Mutational analysis of a minibinder against a response regulator receiver domain

The target is a response regulator receiver domain-containing protein, with the sequence: MTTETKINEKRKHRCVIVDDDPLLVELLEAYINDTPELTLVGSFNNASEAIQILSHEQKIDFLFLDIKMNGISGIEAAIKLRDTVKYLIFITAYSQYAMDAHQVNADQYLLKPVSYSKFISCLNGLLEKNNRQQRLS

The starting design is an 81-residue minibinder, with the sequence: MSDQEELRRKAKEIYKEFAELYEELEESEDDDEKNRYLKEKTRSLIELIKKILTDKDGRLHYQDLRFLERQAKRIKEEMAQ

The two are predicted to dock like this:
Amino acid sequence: MTTETKINEKRKHRCVIVDDDPLLVELLEAYINDTPELTLVGSFNNASEAIQILSHEQKIDFLFLDIKMNGISGIEAAIKLRDTVKYLIFITAYSQYAMDAHQVNADQYLLKPVSYSKFISCLNGLLEKNNRQQRLS
Amino acid sequence: MSDQEELRRKAKEIYKEFAELYEELEESEDDDEKNRYLKEKTRSLIELIKKILTDKDGRLHYQDLRFLERQAKRIKEEMAQ
């Protein structure tokens, strides 16, 4: 075992999906499973369940969160989860929720439908930005 | 045939398949929850295929086509029940 191998295994980014549309959950699960830098650690179609489980002891690198859900909204869930999530990514059908997402300091927005190209471009952009900030600190 | 030409051909075939499924669901006299769900799911998948096919910056990716092929199979199975 080399040091680089150990570092790569520790650097898989932990992803969670919260969206009450089963199709979108399946789509993002497939994209994450096909992306070697990522590991899926939870998927929820219920924001209340996600809040209860994720607030416990989980550290999350990427949270993909639907804004419009039955029950608790994605904005409300983001408020409760913001401090446990490194990158908060909203998924929305329209851009009209940008001001709401701004209040919770979301890192990115994905407009539905989400292609693999858009998904991977979003992740690469956030990871590149983080590397720059770490060098400056 | 290049990999991108083959992926594009497959995406267009899948698009035709979903368009036919959507038309069948639209013509159904059933307005139950299952039929409405399948219609909405099929419409969403059609929008995904359109985005994939028209994305100026995007290459076609096998990940999208594999996902779409699985969904077409599931919709046909549910319609047959």
């Amino acid at each position: 075992m080399t040091t680089e191998t150990k570092i790569n295994e520790k650097r898989k980014h932990r992803c969670v999906i919260v969206d009450d549309d089963p199709l979108l959950v399946e789509l993002l699960e497939a994209y994450i499973n096909d992306t070697p830098e990522l590991t899926l650690v939870g998927s929820f179609n219920n924001a209340s369940e996600a809040i209860q489980i994720l607030s416990h002891e989980q550290k999350i690198d990427f949270l993909f969160l639907d804004i419009k859900m039955n029950g608790i909204s994605g904005i409300e869930a983001a408020i409760k989860l913001r401090d446990t999530v490194k990158y908060l990514i909203f998924i929305t059908a329209y851009s009209q929720y940008a001001m709401d997402a701004h209040q919770v300091n979301a890192d990115q927005y994905l407009l539905k439908p989400v292609s693999y190209s858009k998904f991977i471009s979003c992740l690469n952009g956030l990871l590149e930005k983080n590397n720059r900030q770490q060098r400056l600190s | 045939m290049s990999d991108q030409e083959e992926l594009r051909r497959k995406a267009k075939e899948i698009y035709k398949e979903f368009a036919e499924l959507y038309e069948e669901l639209e013509e159904s006299e059933d307005d139950d929850e299952k039929n409405r769900y399948l219609k909405e799911k099929t419409r969403s998948l059609i929008e995904l295929i359109k985005k994939i096919l028209t994305d100026k910056d995007g290459r076609l990716h096998y990940q999208d086509l594999r996902f779409l092929e699985r969904q077409a199979k599931r919709i046909k199975e549910e319609m047959a029940q």

All structures and effects on binding described here are computed predictions, not measurements.

The first trial makes the mutation S44M in the binder's second helix, where the serine only grazes target L23. The mutant is predicted to bind more tightly, and S44M is carried forward. The methionine packs against target L23, and binder K51 gains a hydrogen bond to the backbone of target P113. The longer, nonpolar side chain probably covers a hydrophobic surface that serine can hardly reach.

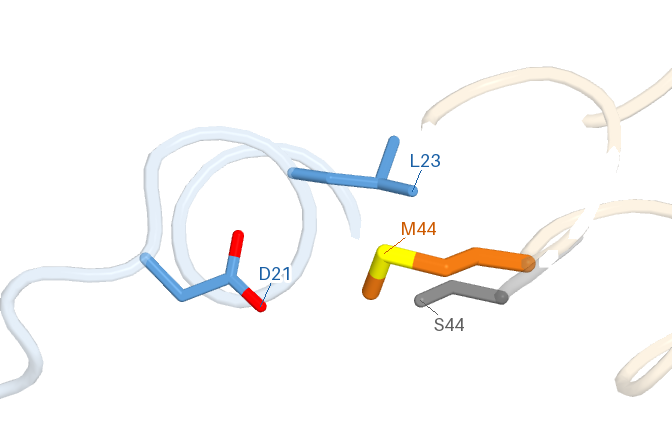
S44M beside target D21 and L23, with the old side chain in gray, the new one in orange and target residues in blue. In every panel, a dashed line is a polar contact in that particular model; the discussion ignores those that don't recur across predictions.

The second trial, R59N, replaces a binder loop arginine that lightly touches target S117. Predicted binding is essentially unchanged, and the mutation is not kept. Asparagine makes the same marginal contact, which suggests that the positive charge is dispensable here.

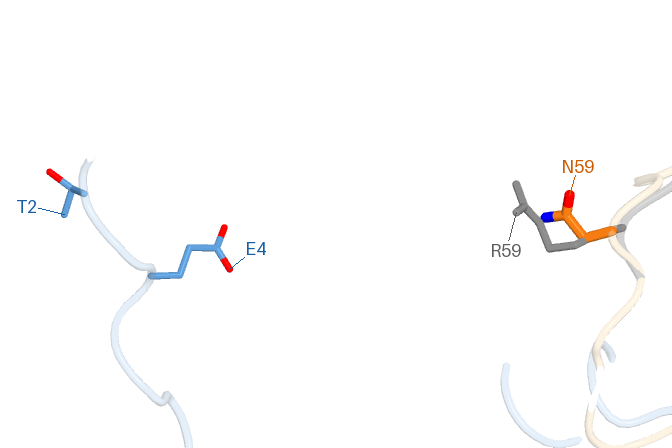
R59N, shown with target T2 and E4.

The third trial combines M44N and E47D in the second helix, where the methionine rests on target L23 and the glutamate brushes target P113. The pair is expected to hurt badly and is discarded. Binder N44 scarcely reaches target L23 and binder D47 has no stable contact, although binder D55 gains a salt bridge to target K118. Lost hydrophobic packing is a plausible cause, but this trial cannot separate the two mutations.

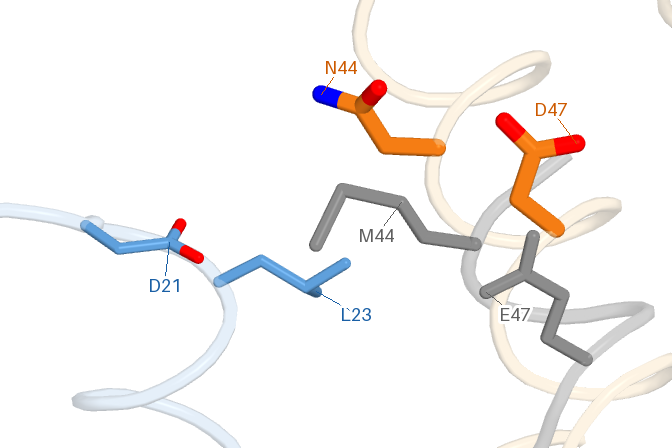
M44N and E47D, shown with target D21 and L23.

In the fourth trial, L45E changes the neighbouring leucine, which also lies against target L23. This design is predicted to bind far more weakly than the best design so far, and it has no reliably modelled position on the target. Burying a carboxylate against a leucine would cost hydration without supplying a polar partner, which may explain the result.

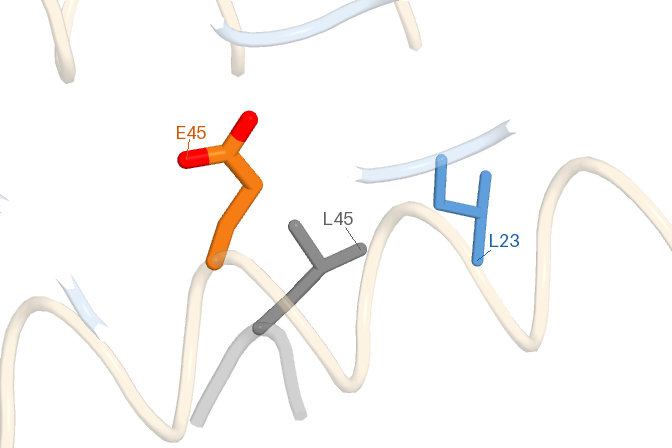
L45E, shown with target L23.

The fifth trial makes R70H in the third helix, at an arginine with no lasting contact to the target. The mutation is expected neither to help nor to hurt, and the arginine stays. Histidine forms no stable contact either, so neither side chain appears to contribute much.

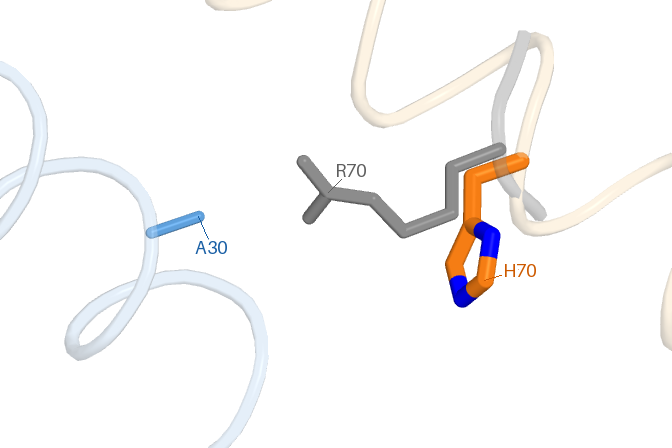
R70H, shown with target A30.

The sixth trial, K51Y, replaces a second-helix lysine that packs against target P113 and hydrogen-bonds to its backbone. The mutation is predicted to improve binding and joins S44M in the best design so far. Tyrosine gives up the hydrogen bond but lies across target P113, S115 and K118, while binder D64 gains contact with target S115. A broad, rigid ring probably covers the proline and its surroundings better than a flexible lysine, and it also removes a positive charge near target K118.

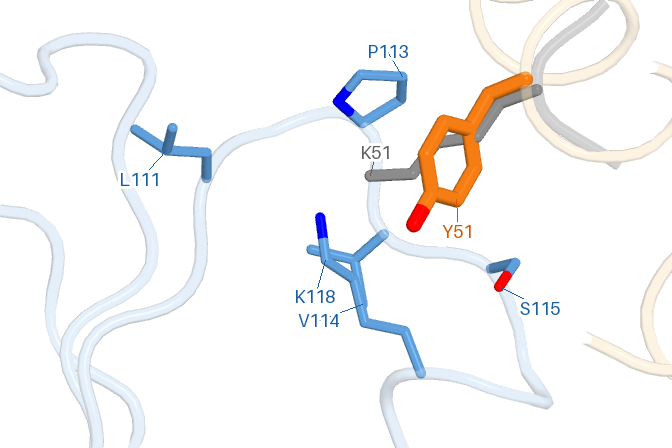
K51Y, shown with target L111, P113, V114, S115 and K118.

The seventh trial pairs Y37A with L48R, both in the second helix. The tyrosine only skims target P22, whereas the leucine sits against target P113 and S115. Together the mutations are predicted to impair binding severely, and no dependable bound arrangement emerges. A long, charged arginine may fit poorly where leucine packed, though the loss of the tyrosine could also contribute.

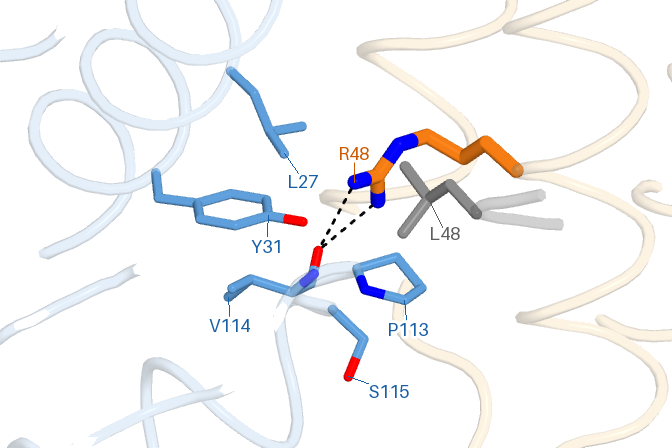
L48R, shown with target L27, Y31, P113, V114 and S115.

The eighth trial, G58F, changes a loop glycine in faint contact with target S117. Much weaker binding is predicted. The phenylalanine reaches target P113 and S115, but the binder shifts. Binder M44 gains target L27 and binder D64 hydrogen-bonds to target S117, while binder K41 and L45 leave target L23 and binder L48 leaves target P113. The ring seems to find room only by displacing more useful packing.

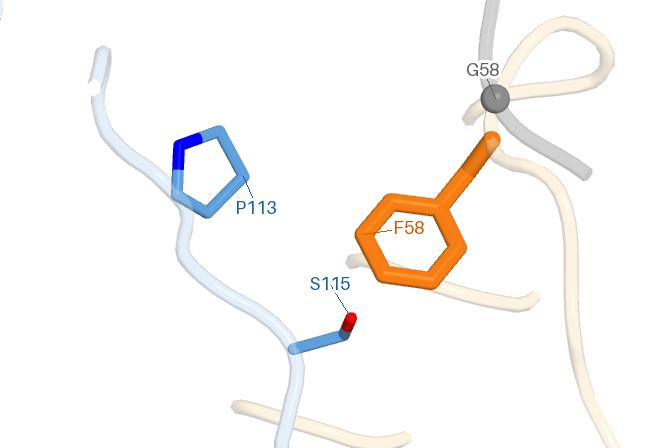
G58F with target P113 and S115, the old binder superimposed on the new pose.

The ninth trial, L45Y, returns to the leucine that rests on target L23. The mutation is expected to hurt greatly. Tyrosine packs against target L27 instead, and the binder moves. New contacts form, including a hydrogen bond from binder Y37 to target E26, but binder Y51 loses target S115 and K118, and binder H61 loses target Y116. Taken with L45E, this suggests that the site suits a nonpolar side chain of moderate size.

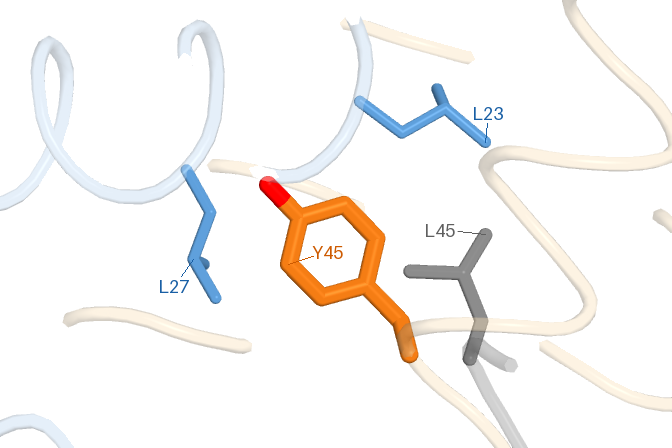
L45Y, shown with target L23 and L27.

The tenth trial makes R59Q at the loop arginine that grazes target S117. The mutant is predicted to bind far more weakly. Glutamine has no stable contact, and packing is lost between binder L45 and target L23, binder Y51 and target K118, and binder D64 and target Y31. The local contacts do not explain why glutamine has this effect when asparagine is tolerated.

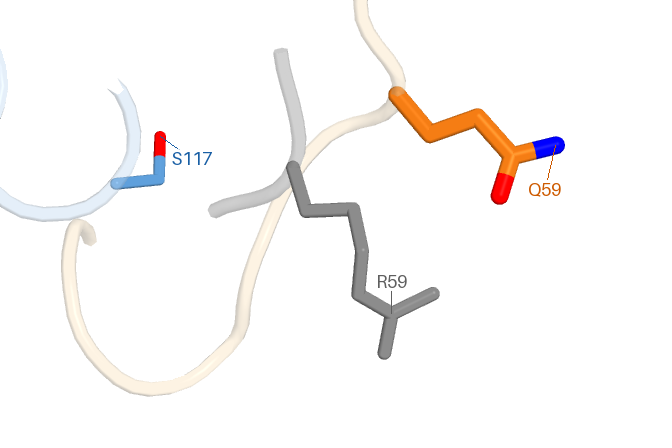
R59Q, shown with target S117.

The eleventh trial, D64L, replaces a third-helix aspartate that hydrogen-bonds to target Y31 and the backbone of target Y116, while packing against both and against target S115. The mutation is predicted to impair binding severely, and the binder can no longer be placed with confidence. Leucine is similar in shape but its side chain cannot accept hydrogen bonds, so it probably leaves the target's polar groups without a partner.

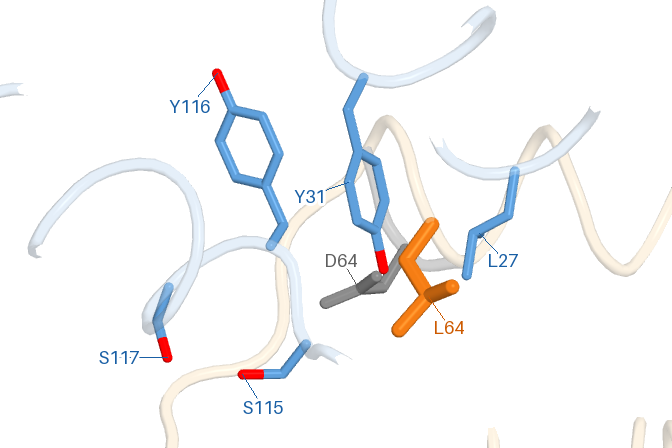
D64L, shown with target L27, Y31, S115, Y116 and S117.

The twelfth trial combines L48I and F67I. The leucine contacts target P113 and S115, and the third-helix phenylalanine lies on target L23, E26, L27 and A30. The pair is expected to hurt substantially. In a shifted arrangement, binder I48 meets target L27 and S115, binder I67 moves to target Y31, D34 and Y116, and binder L45 comes off target L23. Both replacements are hydrophobic, so shape is the likelier problem, although neither can be blamed from this trial alone.

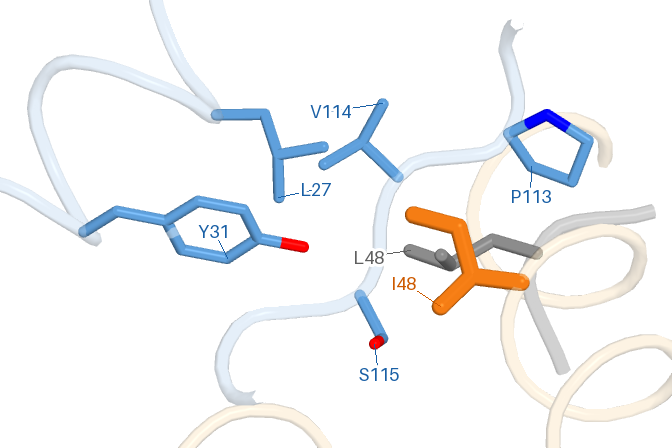
L48I, shown with target L27, Y31, P113, V114 and S115.

The thirteenth trial tests E47D alone, shortening the glutamate that brushes target P113. Predicted binding stays about the same, and the mutation is not adopted. Aspartate keeps the marginal contact, while binder D64 loses its packing against target S115. This points to M44N as the damaging mutation in the third trial, although that design lacked K51Y.

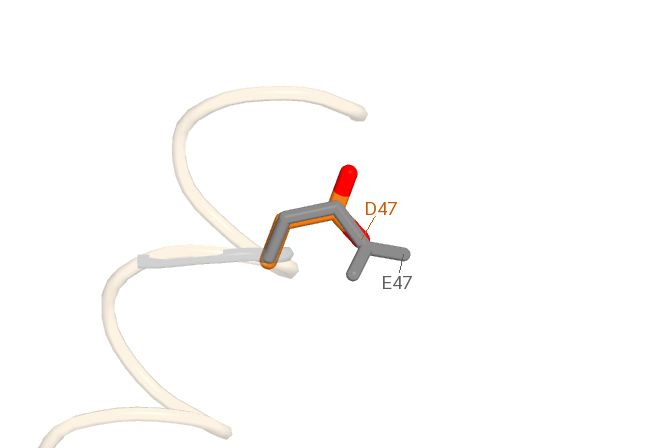
E47D, with no target residue near enough to be drawn.

The fourteenth trial, Y51N, replaces the tyrosine spanning target P113, S115 and K118. The mutant is predicted to bind more weakly. Asparagine retains only target P113, and binder D64 again loses target S115. As with lysine at this position, narrower coverage of the target surface is the likely disadvantage.

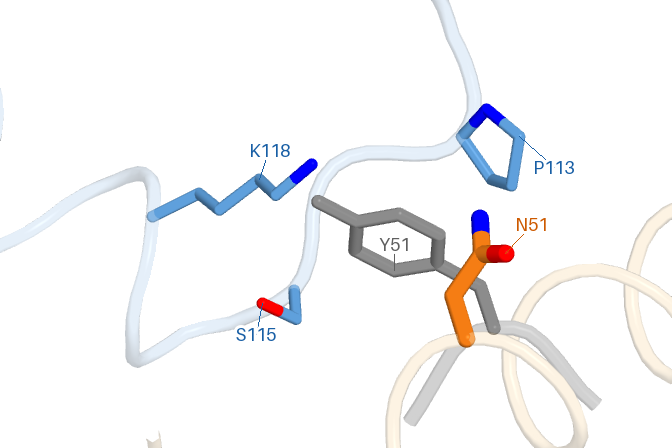
Y51N, shown with target P113, S115 and K118.

The fifteenth trial isolates F67I, removing the ring that covers target L23, E26, L27 and A30. The mutation is predicted to impair binding greatly. Isoleucine again moves to target Y31, D34 and Y116, and the binder shifts much as in the twelfth trial. Binder Y37 and K41 gain polar contacts with target E26, but binder L45 and Y51 lose packing. F67I is thus enough to cause the rearrangement, probably because a short, branched side chain cannot span the helical surface that the ring covers.

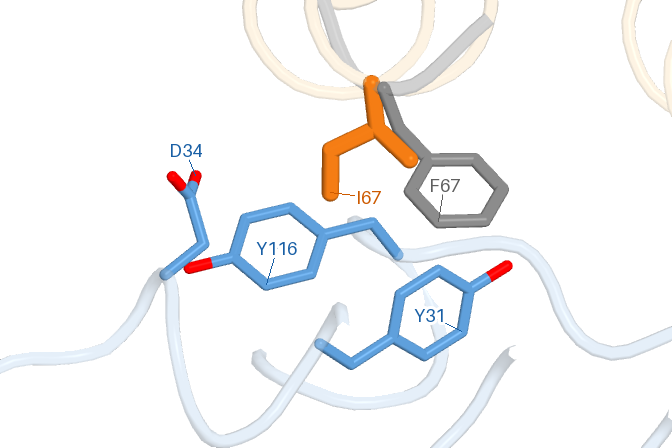
F67I with target Y31, D34 and Y116, the old binder superimposed on the new pose.

The sixteenth trial pairs Y37H with Q63I. The tyrosine skims target P22, and the third-helix glutamine packs against target D34 and Y116. This design is predicted to bind more tightly, and both mutations enter the best design so far. Binder H37 makes no stable contact, whereas binder I63 keeps the glutamine's partners and adds target Y31. Binder Q71 also gains target L23, and binder D64 loses target S115. Nonpolar packing against the target tyrosines is a plausible source of the gain, but neither mutation is tested alone.

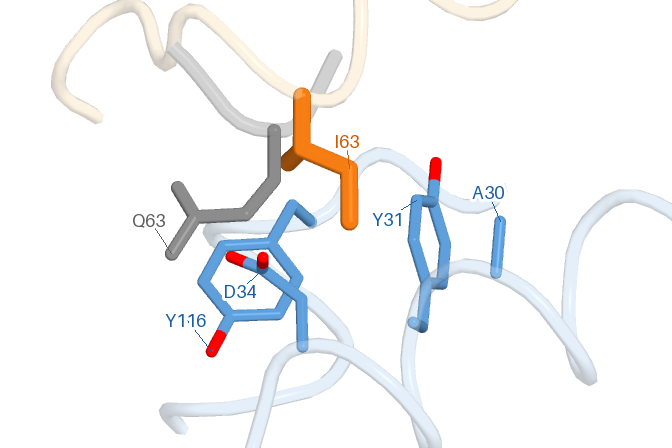
Q63I, shown with target A30, Y31, D34 and Y116.

The seventeenth trial combines F67H and R74N in the third helix. Here the phenylalanine lies on target L23, E26 and L27, and the arginine forms a salt bridge with target E26. Far weaker binding is predicted. Histidine keeps target E26 and L27 but loses L23, and asparagine has no lasting contact. The smaller, more polar ring and the missing charge pair may each contribute.

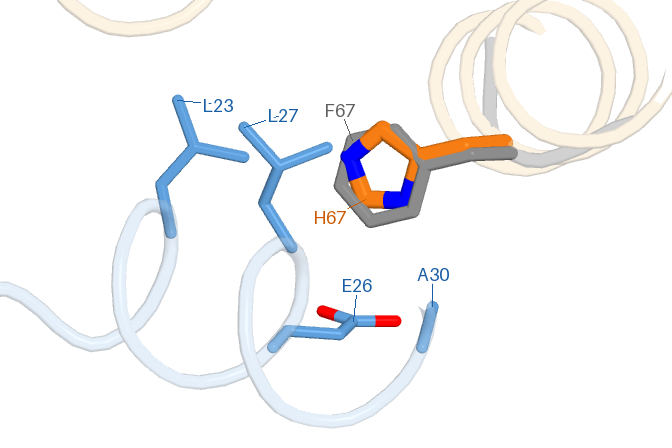
F67H, shown with target L23, E26, L27 and A30.

The eighteenth trial, D64G, removes the side chain that hydrogen-bonds to target Y31 and the backbone of target Y116. The mutation is expected to hurt severely, and no trustworthy bound structure results. Since leucine and glycine fare alike despite their different sizes, the missing carboxylate is the likely common cause.

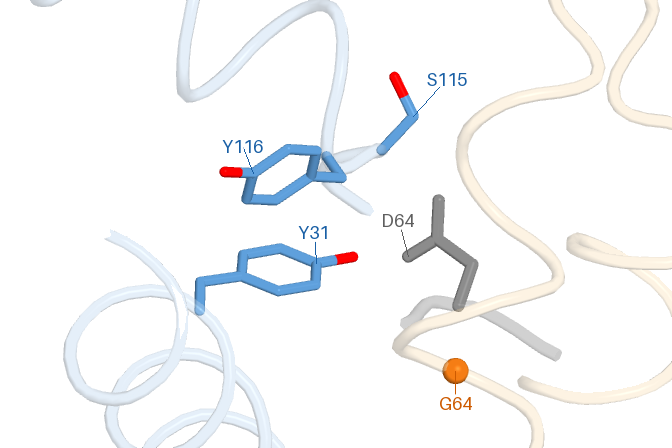
D64G, shown with target Y31, S115 and Y116.

The best design overall comes from the sixteenth trial and carries Y37H, S44M, K51Y and Q63I. It is predicted to bind much more tightly than the starting design, with a confidently modelled interface. Its sequence is: MSDQEELRRKAKEIYKEFAELYEELEESEDDDEKNRHLKEKTRMLIELIKYILTDKDGRLHYIDLRFLERQAKRIKEEMAQ

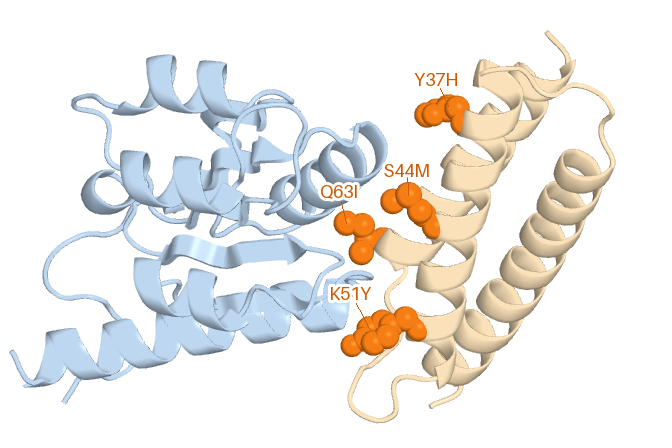
The final complex, with the target in pale blue, the binder in pale orange and side chains that differ from the start as orange spheres.

Against this target, the predictions favour a binder that covers target L23, L27 and P113 with well-fitted nonpolar side chains: methionine at binder position 44, leucines at 45 and 48, and phenylalanine at 67. They also favour a broad aromatic ring at binder position 51, over target P113, S115 and K118, and possibly isoleucine at 63, against target Y31 and Y116. The clearest polar preference is aspartate at binder position 64, hydrogen-bonded to target Y31 and the backbone of target Y116. Binder R66 and R74 complement target D34 and E26 respectively, though their individual contributions are untested.

The predictions disfavour a negative charge or a large ring at binder position 45, smaller replacements for the rings at 51 and 67, and loss of the carboxylate at 64. A short polar residue at 44 also appears unfavourable, as may arginine at 48. Binder loop positions 58 and 59 call for caution despite their slight contact with the target, since mutations there can disturb modelled packing elsewhere in the interface.